Nanobody variants against a MATH domain-containing protein from Cannabis sativa

Target sequence: MKKEWGFEQIISLETFKDVHNGYVVNDSCVFGAEVFIINQTAPIFATLSVVQRRFIDNFIFRWEIKEFSKIMNKYEHNSQVFSSGGIEWHLSIGPNGQLSRDGKSLAMFLMMEHPKESTTYVEFCLRVIDQLNSKHKEFKVNKCYPGRNNGWGASLMSLEDLHNNSNYYVVKDTLILEVDFSLISRTKVSTSSKPTKIIN

Starting nanobody, numbered sequentially along the chain: QVQLVESGGGMVQPGGSLRLSCAASGFTISDYVMSWVRRAPGKGPEWVSYINANSGQTIYADSVKGRFTISRDNAKNTLYLQMNSLKPEDTALYYCARVLYDIMGAQKYWGQGTQVTVSS

Co-folded model of the target and the binder:
């Protein structure tokens, strides 16, 4: 018996994000599901909350890695755990290049802490900060967590370019990385009432 | 189905030793990077050690170098952490992790953890 059921797509993101369709109001939307449990007569509802990016606040995590030379030969290096959109995350990088396909690039991944059976859709940007000229290396990601993977990411730049002093990514032995969330879904299960759809 | 079951935790006095075990099922541990991670109360995960796939090369956090030893028994599909000269700051829930990185994806699976408490 399958333990997971769902739809691969409810609506397109283009349709969902169009303000004229009324799905997202004040950076919030409501989803509902009606579930019948064989040994229970009360319906169970799930609310999907979509939290769009608020400029600057809890949706950016900045990771300053001081003494980068001490970790640059490591296979994997992890950030502290941080919270965004009510979910705990951490960042992982491959400083020695072995997490990238070519073996010569800085790969960076956003990892979900304590992945659960429910799926969370996330849009985010990974950055390597140019500390002088604001020519950041960026990669945008749109993925579901924890699906098949509980982490998603990319190779952001070559290690050759990263260590080039003329590029200002590593300055005073400090590397600065960011993740910038533009959208996070959240699911809340309720047994007491039907979720209310938000109509503009 | 991938499962990781940690065991061997307990209470120990400072200077003591423990050996943690992680029984793996649903995959072959030598095909993956395996690691030990710990979480102290109120803190995020701290990497303790890695053992590389196939080569068995080991890497340790500075805080545990010379005191902890990661190893595996491929025939028993089991990962180990020998912890010596334990300190109160080693008190944590210790997790075994399987790690796989792909071009854009990563998989980290954690067991339920085993509690290690170091107190006098």
């Amino acid at each position: 018996m399958k333990k997971e059921w769902g739809f691969e797509q409810i609506i397109s993101l283009e349709t969902f994000k169009d303000v004229h369709n009324g799905y997202v109001v004040n950076d919030s939307c409501v989803f509902g599901a009606e579930v019948f449990i064989i040994n229970q007569t009360a319906p169970i509802f799930a609310t999907l909350s979509v939290v769009q990016r608020r400029f600057i606040d809890n949706f950016i995590f900045r990771w300053e890695i001081k003494e980068f030379s001490k970790i640059m030969n490591k296979y994997e290096h992890n950030s502290q755990v941080f919270s965004s959109g009510g979910i705990e995350w951490h960042l992982s990088i491959g400083p020695n290049g072995q997490l990238s396909r070519d073996g010569k690039s800085l790969a960076m991944f956003l990892m979900m802490e304590h992945p659960k059976e429910s799926t969370t859709y996330v849009e985010f940007c990974l950055r390597v900060i140019d500390q002088l000229n604001s020519k950041h290396k960026e990669f945008k990601v749109n993925k579901c967590y924890p699906g098949r993977n509980n982490g998603w990411g990319a190779s952001l730049m070559s290690l050759e370019d990263l260590h080039n002093n003329s590029n200002y990514y590593v300055v005073k032995d400090t590397l600065i990385l960011e993740v910038d969330f533009s959208l996070i879904s959240r699911t809340k299960v309720s047994t007491s009432s039907k979720p209310t759809k938000i109509i503009n | 189905q991938v499962q990781l079951v940690e065991s061997g935790g307990g209470m120990v006095q400072p200077g003591g030793s423990l050996r943690l075990s992680c029984a793996a099922s649903g995959f072959t541990i030598s095909d993956y990077v395996m690691s030990w991670v710990r979480r102290a109360p109120g803190k995020g995960p701290e990497w303790v050690s890695y053992i590389n796939a196939n080569s068995g090369q080991t890497i340790y956090a500075d805080s545990v170098k010379g005191r902890f030893t990661i190893s595996r028994d491929n025939a028993k599909n089991t990962l180990y952490l020998q912890m010596n000269s334990l300190k109160p700051e080693d008190t944590a829930l210790y997790y075994c992790a399987r790690v796989l990185y792909d071009i854009m994806g990563a998989q980290k699976y954690w067991g339920q953890g085993t509690q290690v408490t170091v107190s006098s």

Every structure and binding outcome here is predicted by computation, not measured.

1. Re: Y101G/I103D, the nanobody is predicted to bind more loosely than the starting design, our reference. In the binder's CDR3 loop, Tyr101 hydrogen-bonds to target Glu76 and rests against Leu99 and Phe109, while Ile103 leans on target Arg101. The variant has no reliable pose, and this trial cannot separate the two substitutions.

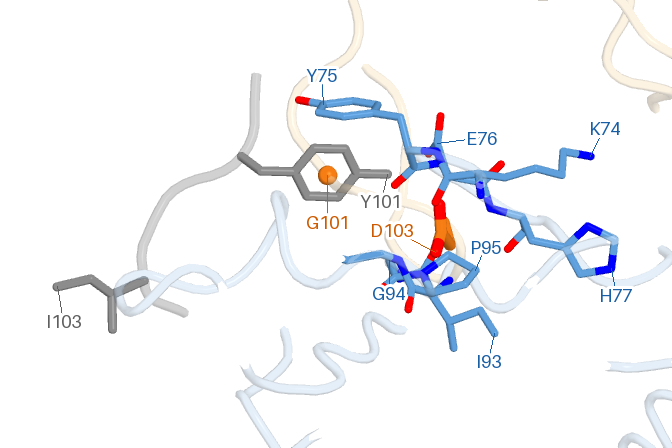
Y101G/I103D laid onto the reference pose, with old side chains gray, new ones orange and target residues, including Tyr75 and Glu76, blue. Each close-up shows one of several predicted models, with close polar atoms joined by dashes; a bond that most other predictions lack is treated as absent in the text.

2. Y101G/A106P makes predicted binding weaker. Binder Ala106, also in CDR3, nestles against target Phe109, Met111 and Gly151 and forms backbone hydrogen bonds with Asn150 and Gly151. Proline lacks a backbone NH, so it could disrupt that pairing, though no dependable pose shows this.

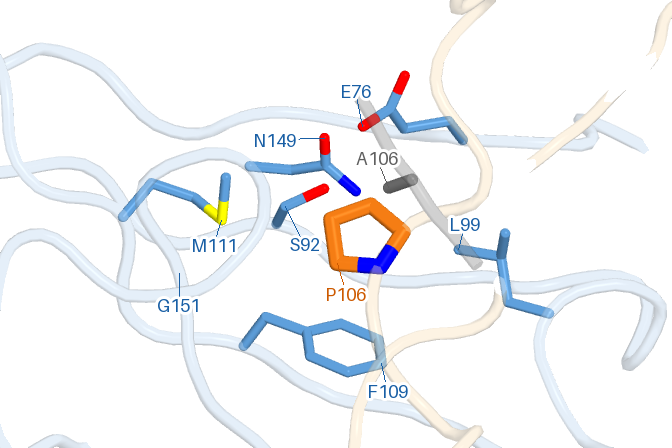
A106P, with target residues including Phe109, Met111 and Gly151.

3. For this binder, Y101N/Q107P means worse predicted binding. Asparagine cannot cover the surface that the Tyr101 ring does, and proline removes the CDR3 side chain that touches and hydrogen-bonds to target Asn149. Either loss could matter, and the variant's placement is uncertain.

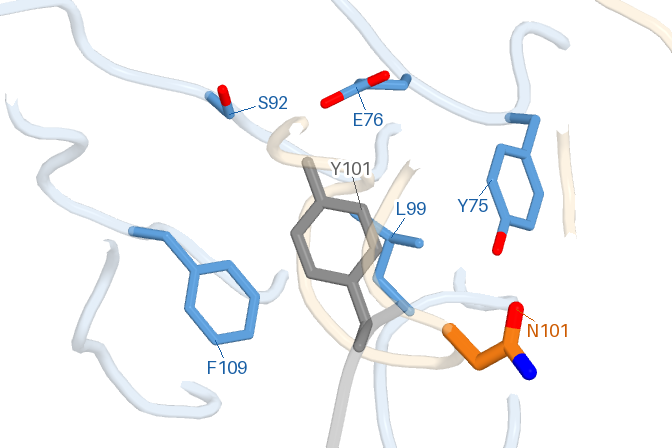
Y101N laid onto the reference pose, near target Glu76, Leu99 and Phe109.

4. With M104F/K108H, the nanobody is expected to bind more loosely. In CDR3, Met104 touches target Phe139 and pairs with the Gly153 backbone. Binder Lys108 forms a salt bridge with target Glu76, hydrogen-bonds to Asn78, His90 and Ser92, and lies along Met111. Histidine, shorter and mostly neutral, seems a poor stand-in, but the new contacts are unresolved.

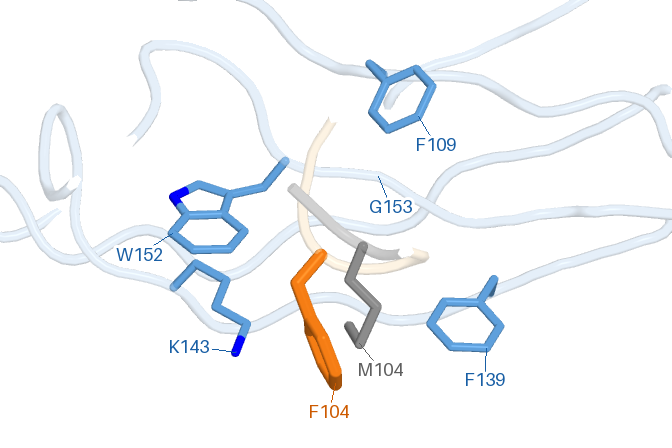
M104F, with target residues including Phe139, Trp152 and Gly153.

5. M104I/Q107Y makes modelled binding weaker. A flexible methionine beside target Phe139 becomes branched, and the glutamine that bonds to target Asn149 becomes a bulky ring. Either shape might fit poorly, but without a trustworthy pose neither can be singled out.

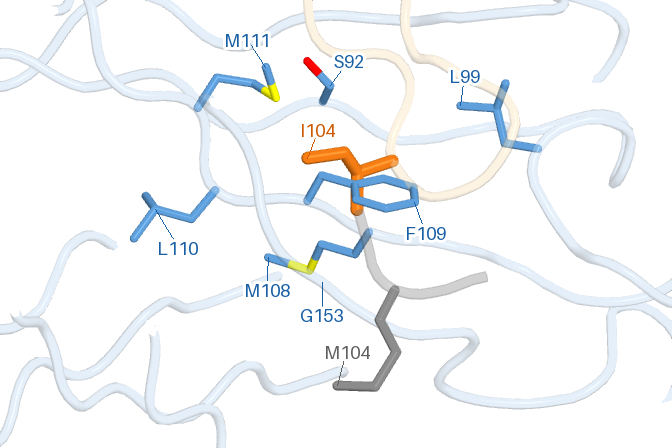
M104I overlaid on the reference pose, with target Phe109, Met111 and Gly153.

6. Y101G alone makes the nanobody bind worse in the prediction, and no clear pose emerges. Glycine offers nothing to target Glu76, Leu99 or Phe109 and may also loosen the loop. This substitution could therefore be enough to account for trials 1 and 2.

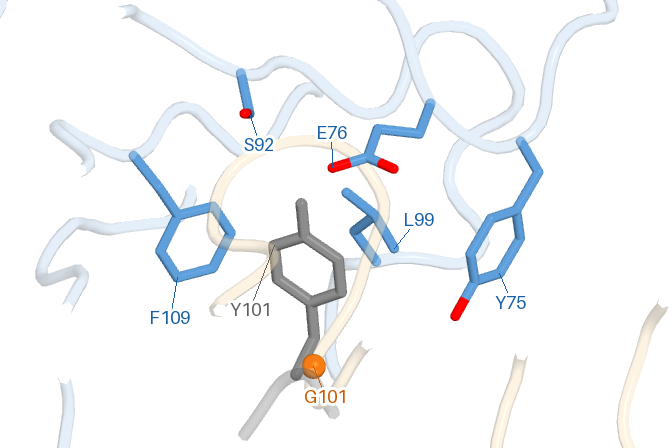
Y101G laid onto the reference pose, beside target Glu76, Leu99 and Phe109.

7. Re: K108P, the predicted hold on the target is looser. Proline removes the charge facing target Glu76 and the group that bonds to its polar neighbours. It may also distort the binder backbone where it meets target Asn150. The pose is too uncertain to separate these effects.

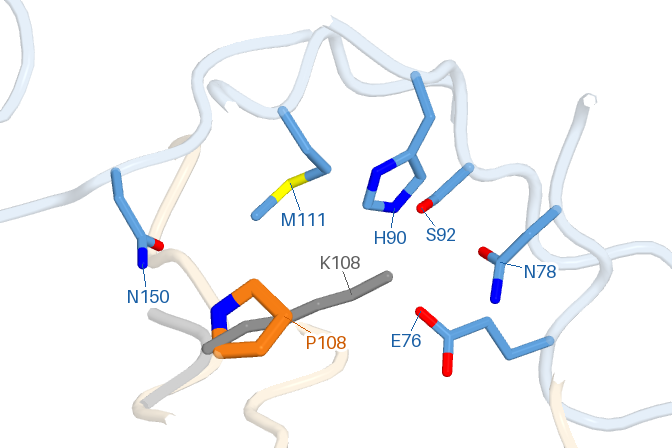
K108P overlaid on the reference pose, with target Glu76, Asn78, His90 and Asn150.

8. Y101G/Q107L makes computed binding weaker. Leucine cannot reproduce the glutamine's side-chain hydrogen bond to target Asn149, and the complex has no settled arrangement. Since Y101G is unfavourable by itself, this says little about binder position 107.

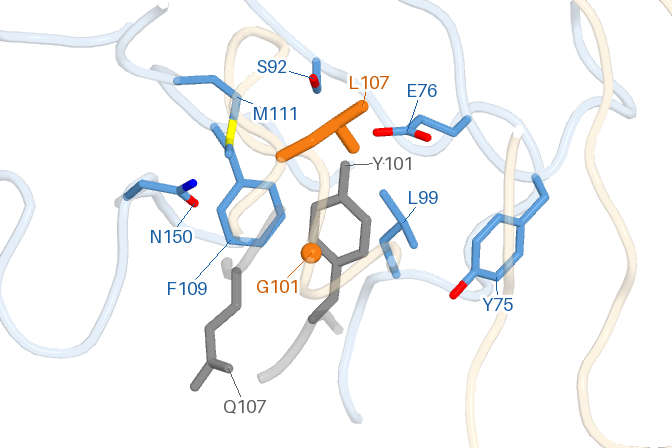
Y101G/Q107L laid onto the reference pose, with target Glu76, Leu99, Phe109 and Asn150.

9. For this binder, K108D means worse expected binding. A short, negative side chain replaces the lysine paired with target Glu76, so repulsion is plausible, although no credible pose confirms it. Together with the histidine and proline variants, this suggests that the site prefers a long, positive side chain.

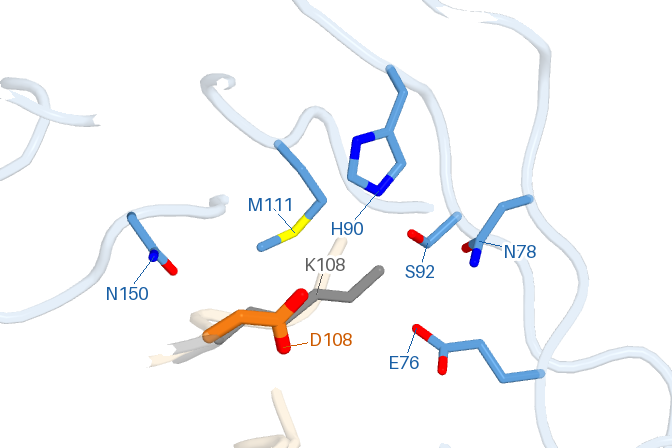
K108D overlaid on the reference pose, near target Glu76, His90 and Ser92.

10. With M104Y/Q107L, the nanobody is predicted to bind more loosely. Tyrosine brings a rigid ring to the position beside target Phe139, and leucine removes the amide that bonds to target Asn149. The new contacts cannot be established, so the cause stays open. The starting design is still the reference.

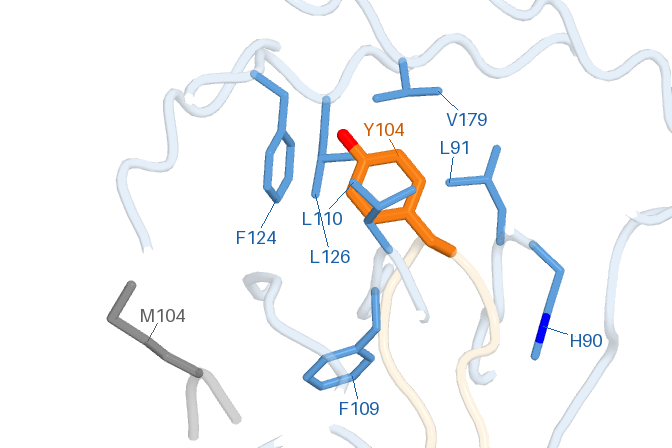
M104Y laid onto the reference pose, with target residues including His90, Phe109 and Phe124.

11. I103D makes predicted binding stronger and joins the reference. Binder Ile103 rests on target Arg101, whereas aspartate only grazes it. A negative charge near arginine may help, but no salt bridge appears. Binder Trp47 also loses contact with target Glu76, and Lys108 its bond to target Ser92, so the contacts alone do not explain the gain. The result does point to Y101G as the problem in trial 1.

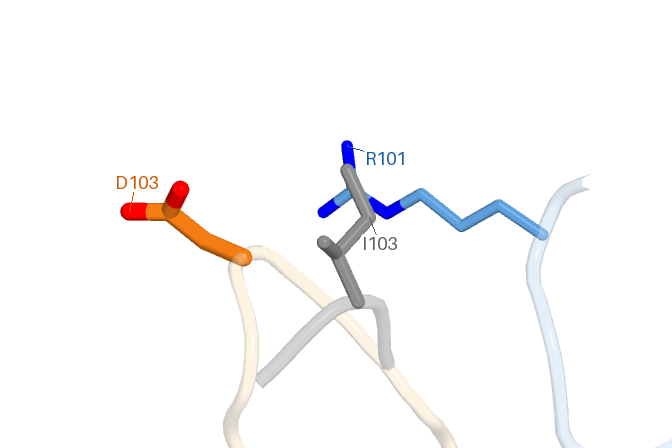
I103D beside target Arg101.

12. For this binder, Y101T/G105N means about the same predicted binding, so neither substitution is kept. Thr101 retains contact with target Leu99 and exchanges Phe109 for Ser100. In CDR3, Gly105 only brushes the target, while Asn105 hydrogen-bonds to its Lys143. The pose shifts: binder Pro45, Trp47 and Tyr50 gain contacts, while Met104 leaves target Phe139 and Gly153. Gains and losses may cancel, and tyrosine at 101 appears replaceable in this setting.

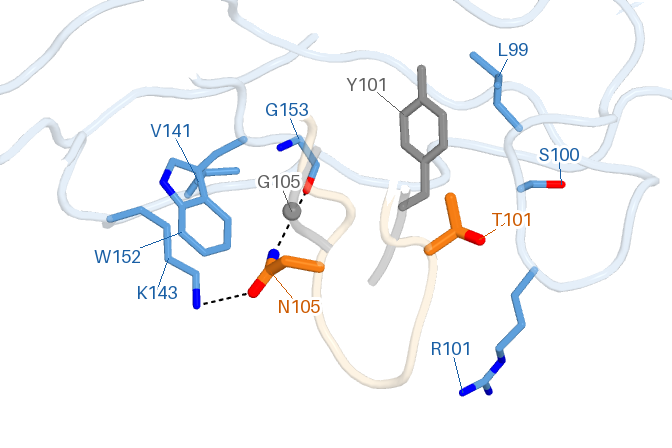
Y101T/G105N, with target residues including Leu99, Ser100 and Lys143.

13. Re: M34S/Y109S, the nanobody is predicted to bind more tightly, and both substitutions join I103D in the reference. Position 34, in CDR1, has no persistent target contact before or after. In CDR3, Tyr109 only skims target Arg148, whereas the smaller Ser109 hydrogen-bonds to target Asn150. The pose moves, bringing binder Pro45 against target Asn78 and binder Val99 against target Phe109. Tyr101 leaves that phenylalanine and bonds to the target's Leu99 backbone, while Met104 loses target Phe139 and Gly153. Serine at 109 may permit this reseating, but neither substitution is tested alone.

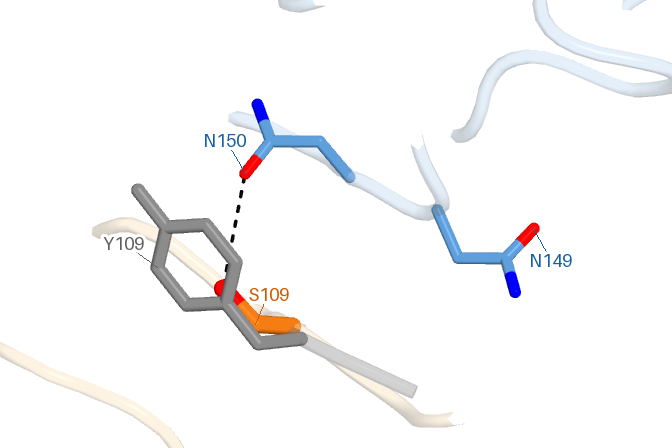
Y109S with target Asn149 and Asn150, the old binder laid onto the new pose.

14. Y50F/Y101L makes modelled binding weaker, so the reference stands. In CDR2, Tyr50 lies against target Tyr75 and hydrogen-bonds to Gln98. Phenylalanine, lacking the hydroxyl, keeps only a faint contact with Gln98. Binder Leu101 still touches target Leu99, Ser100 and Arg101, with a backbone bond to Arg101 replacing the tyrosine's bond to Leu99. Losing either hydroxyl could be responsible.

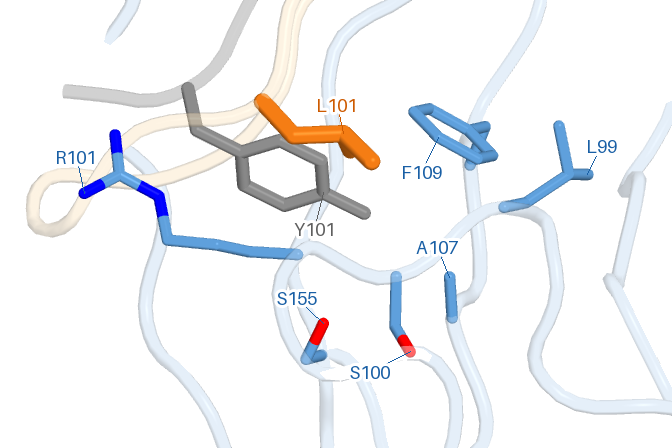
Y101L, with target residues including Leu99, Ser100 and Arg101.

15. Y50W is expected to make the nanobody bind worse and is not kept. Tryptophan preserves the contact with target Tyr75 but loses the hydrogen bond to Gln98. A ring alone therefore seems insufficient at binder position 50, where tyrosine's size and polar tip probably fit better.

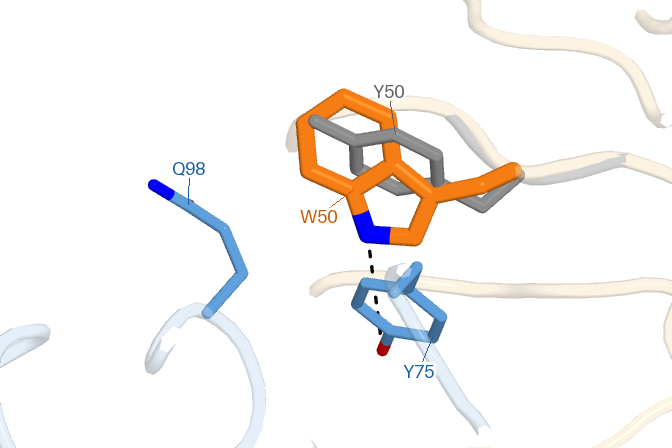
Y50W with target Tyr75 and Gln98, the old binder laid onto the new pose.

16. With Y32I, the nanobody is predicted to bind far more tightly, and this becomes the reference. Neither residue at this CDR1 position touches the target consistently. Elsewhere, binder Trp47 gains contact with target Lys74, and binder Arg39 bonds to target Asn149 while approaching the like-charged Arg148. Binder Val33 loses target Tyr75, and Gln107 loses target Asn150. An indirect effect on loop shape is possible, but these contacts do not explain so large a gain.

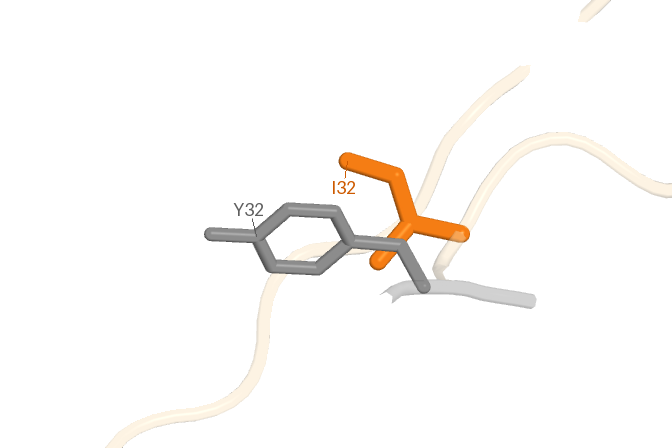
Y32I, with no target residue close enough to be drawn.

The best design overall carries Y32I/M34S/I103D/Y109S and is predicted to bind far better than the start, with a confidently modelled interface.

Final sequence: QVQLVESGGGMVQPGGSLRLSCAASGFTISDIVSSWVRRAPGKGPEWVSYINANSGQTIYADSVKGRFTISRDNAKNTLYLQMNSLKPEDTALYYCARVLYDDMGAQKSWGQGTQVTVSS

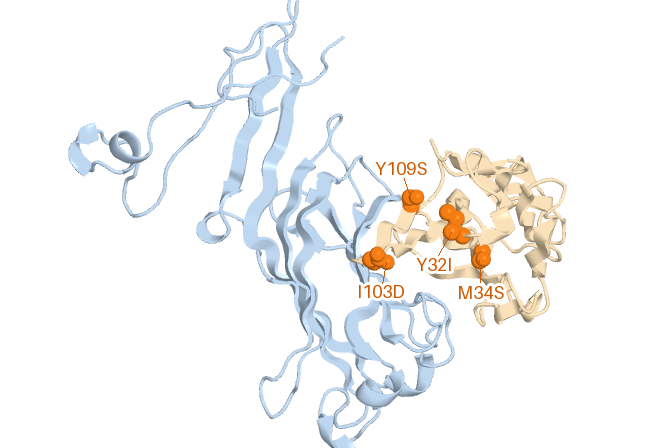
The whole final complex, with the target pale blue, the binder pale orange and the Y32I/M34S/I103D/Y109S side chains as orange spheres.

Against this target, the predictions favour a CDR3 that pairs with the target's backbone and covers Phe109 and Met111. Binder Ala106, Lys108 and the adjoining framework Trp110 bond to the backbones of target Gly153, Gly151 and Asn149, respectively, and together with Val99 supply that nonpolar cover. Position 108 does best as a long, positive lysine facing target Glu76. Binder position 50 favours tyrosine against target Tyr75 and Gln98, although the final model shows only packing there. Position 101 suits a side chain that engages the target's Leu99 to Arg101 loop, as tyrosine does. The framework contributes too, through an Arg39 salt bridge to target Glu113 and packing by Pro45 and Trp47.

The predictions also favour isoleucine at binder position 32, aspartate at 103 and the serine pair at 34 and 109, despite their limited direct contact. They disfavour glycine at 101, proline or aspartate at 108, and tryptophan at 50. Substitutions at 104, 106 and 107 appear only in unfavourable pairs, so their individual effects remain open.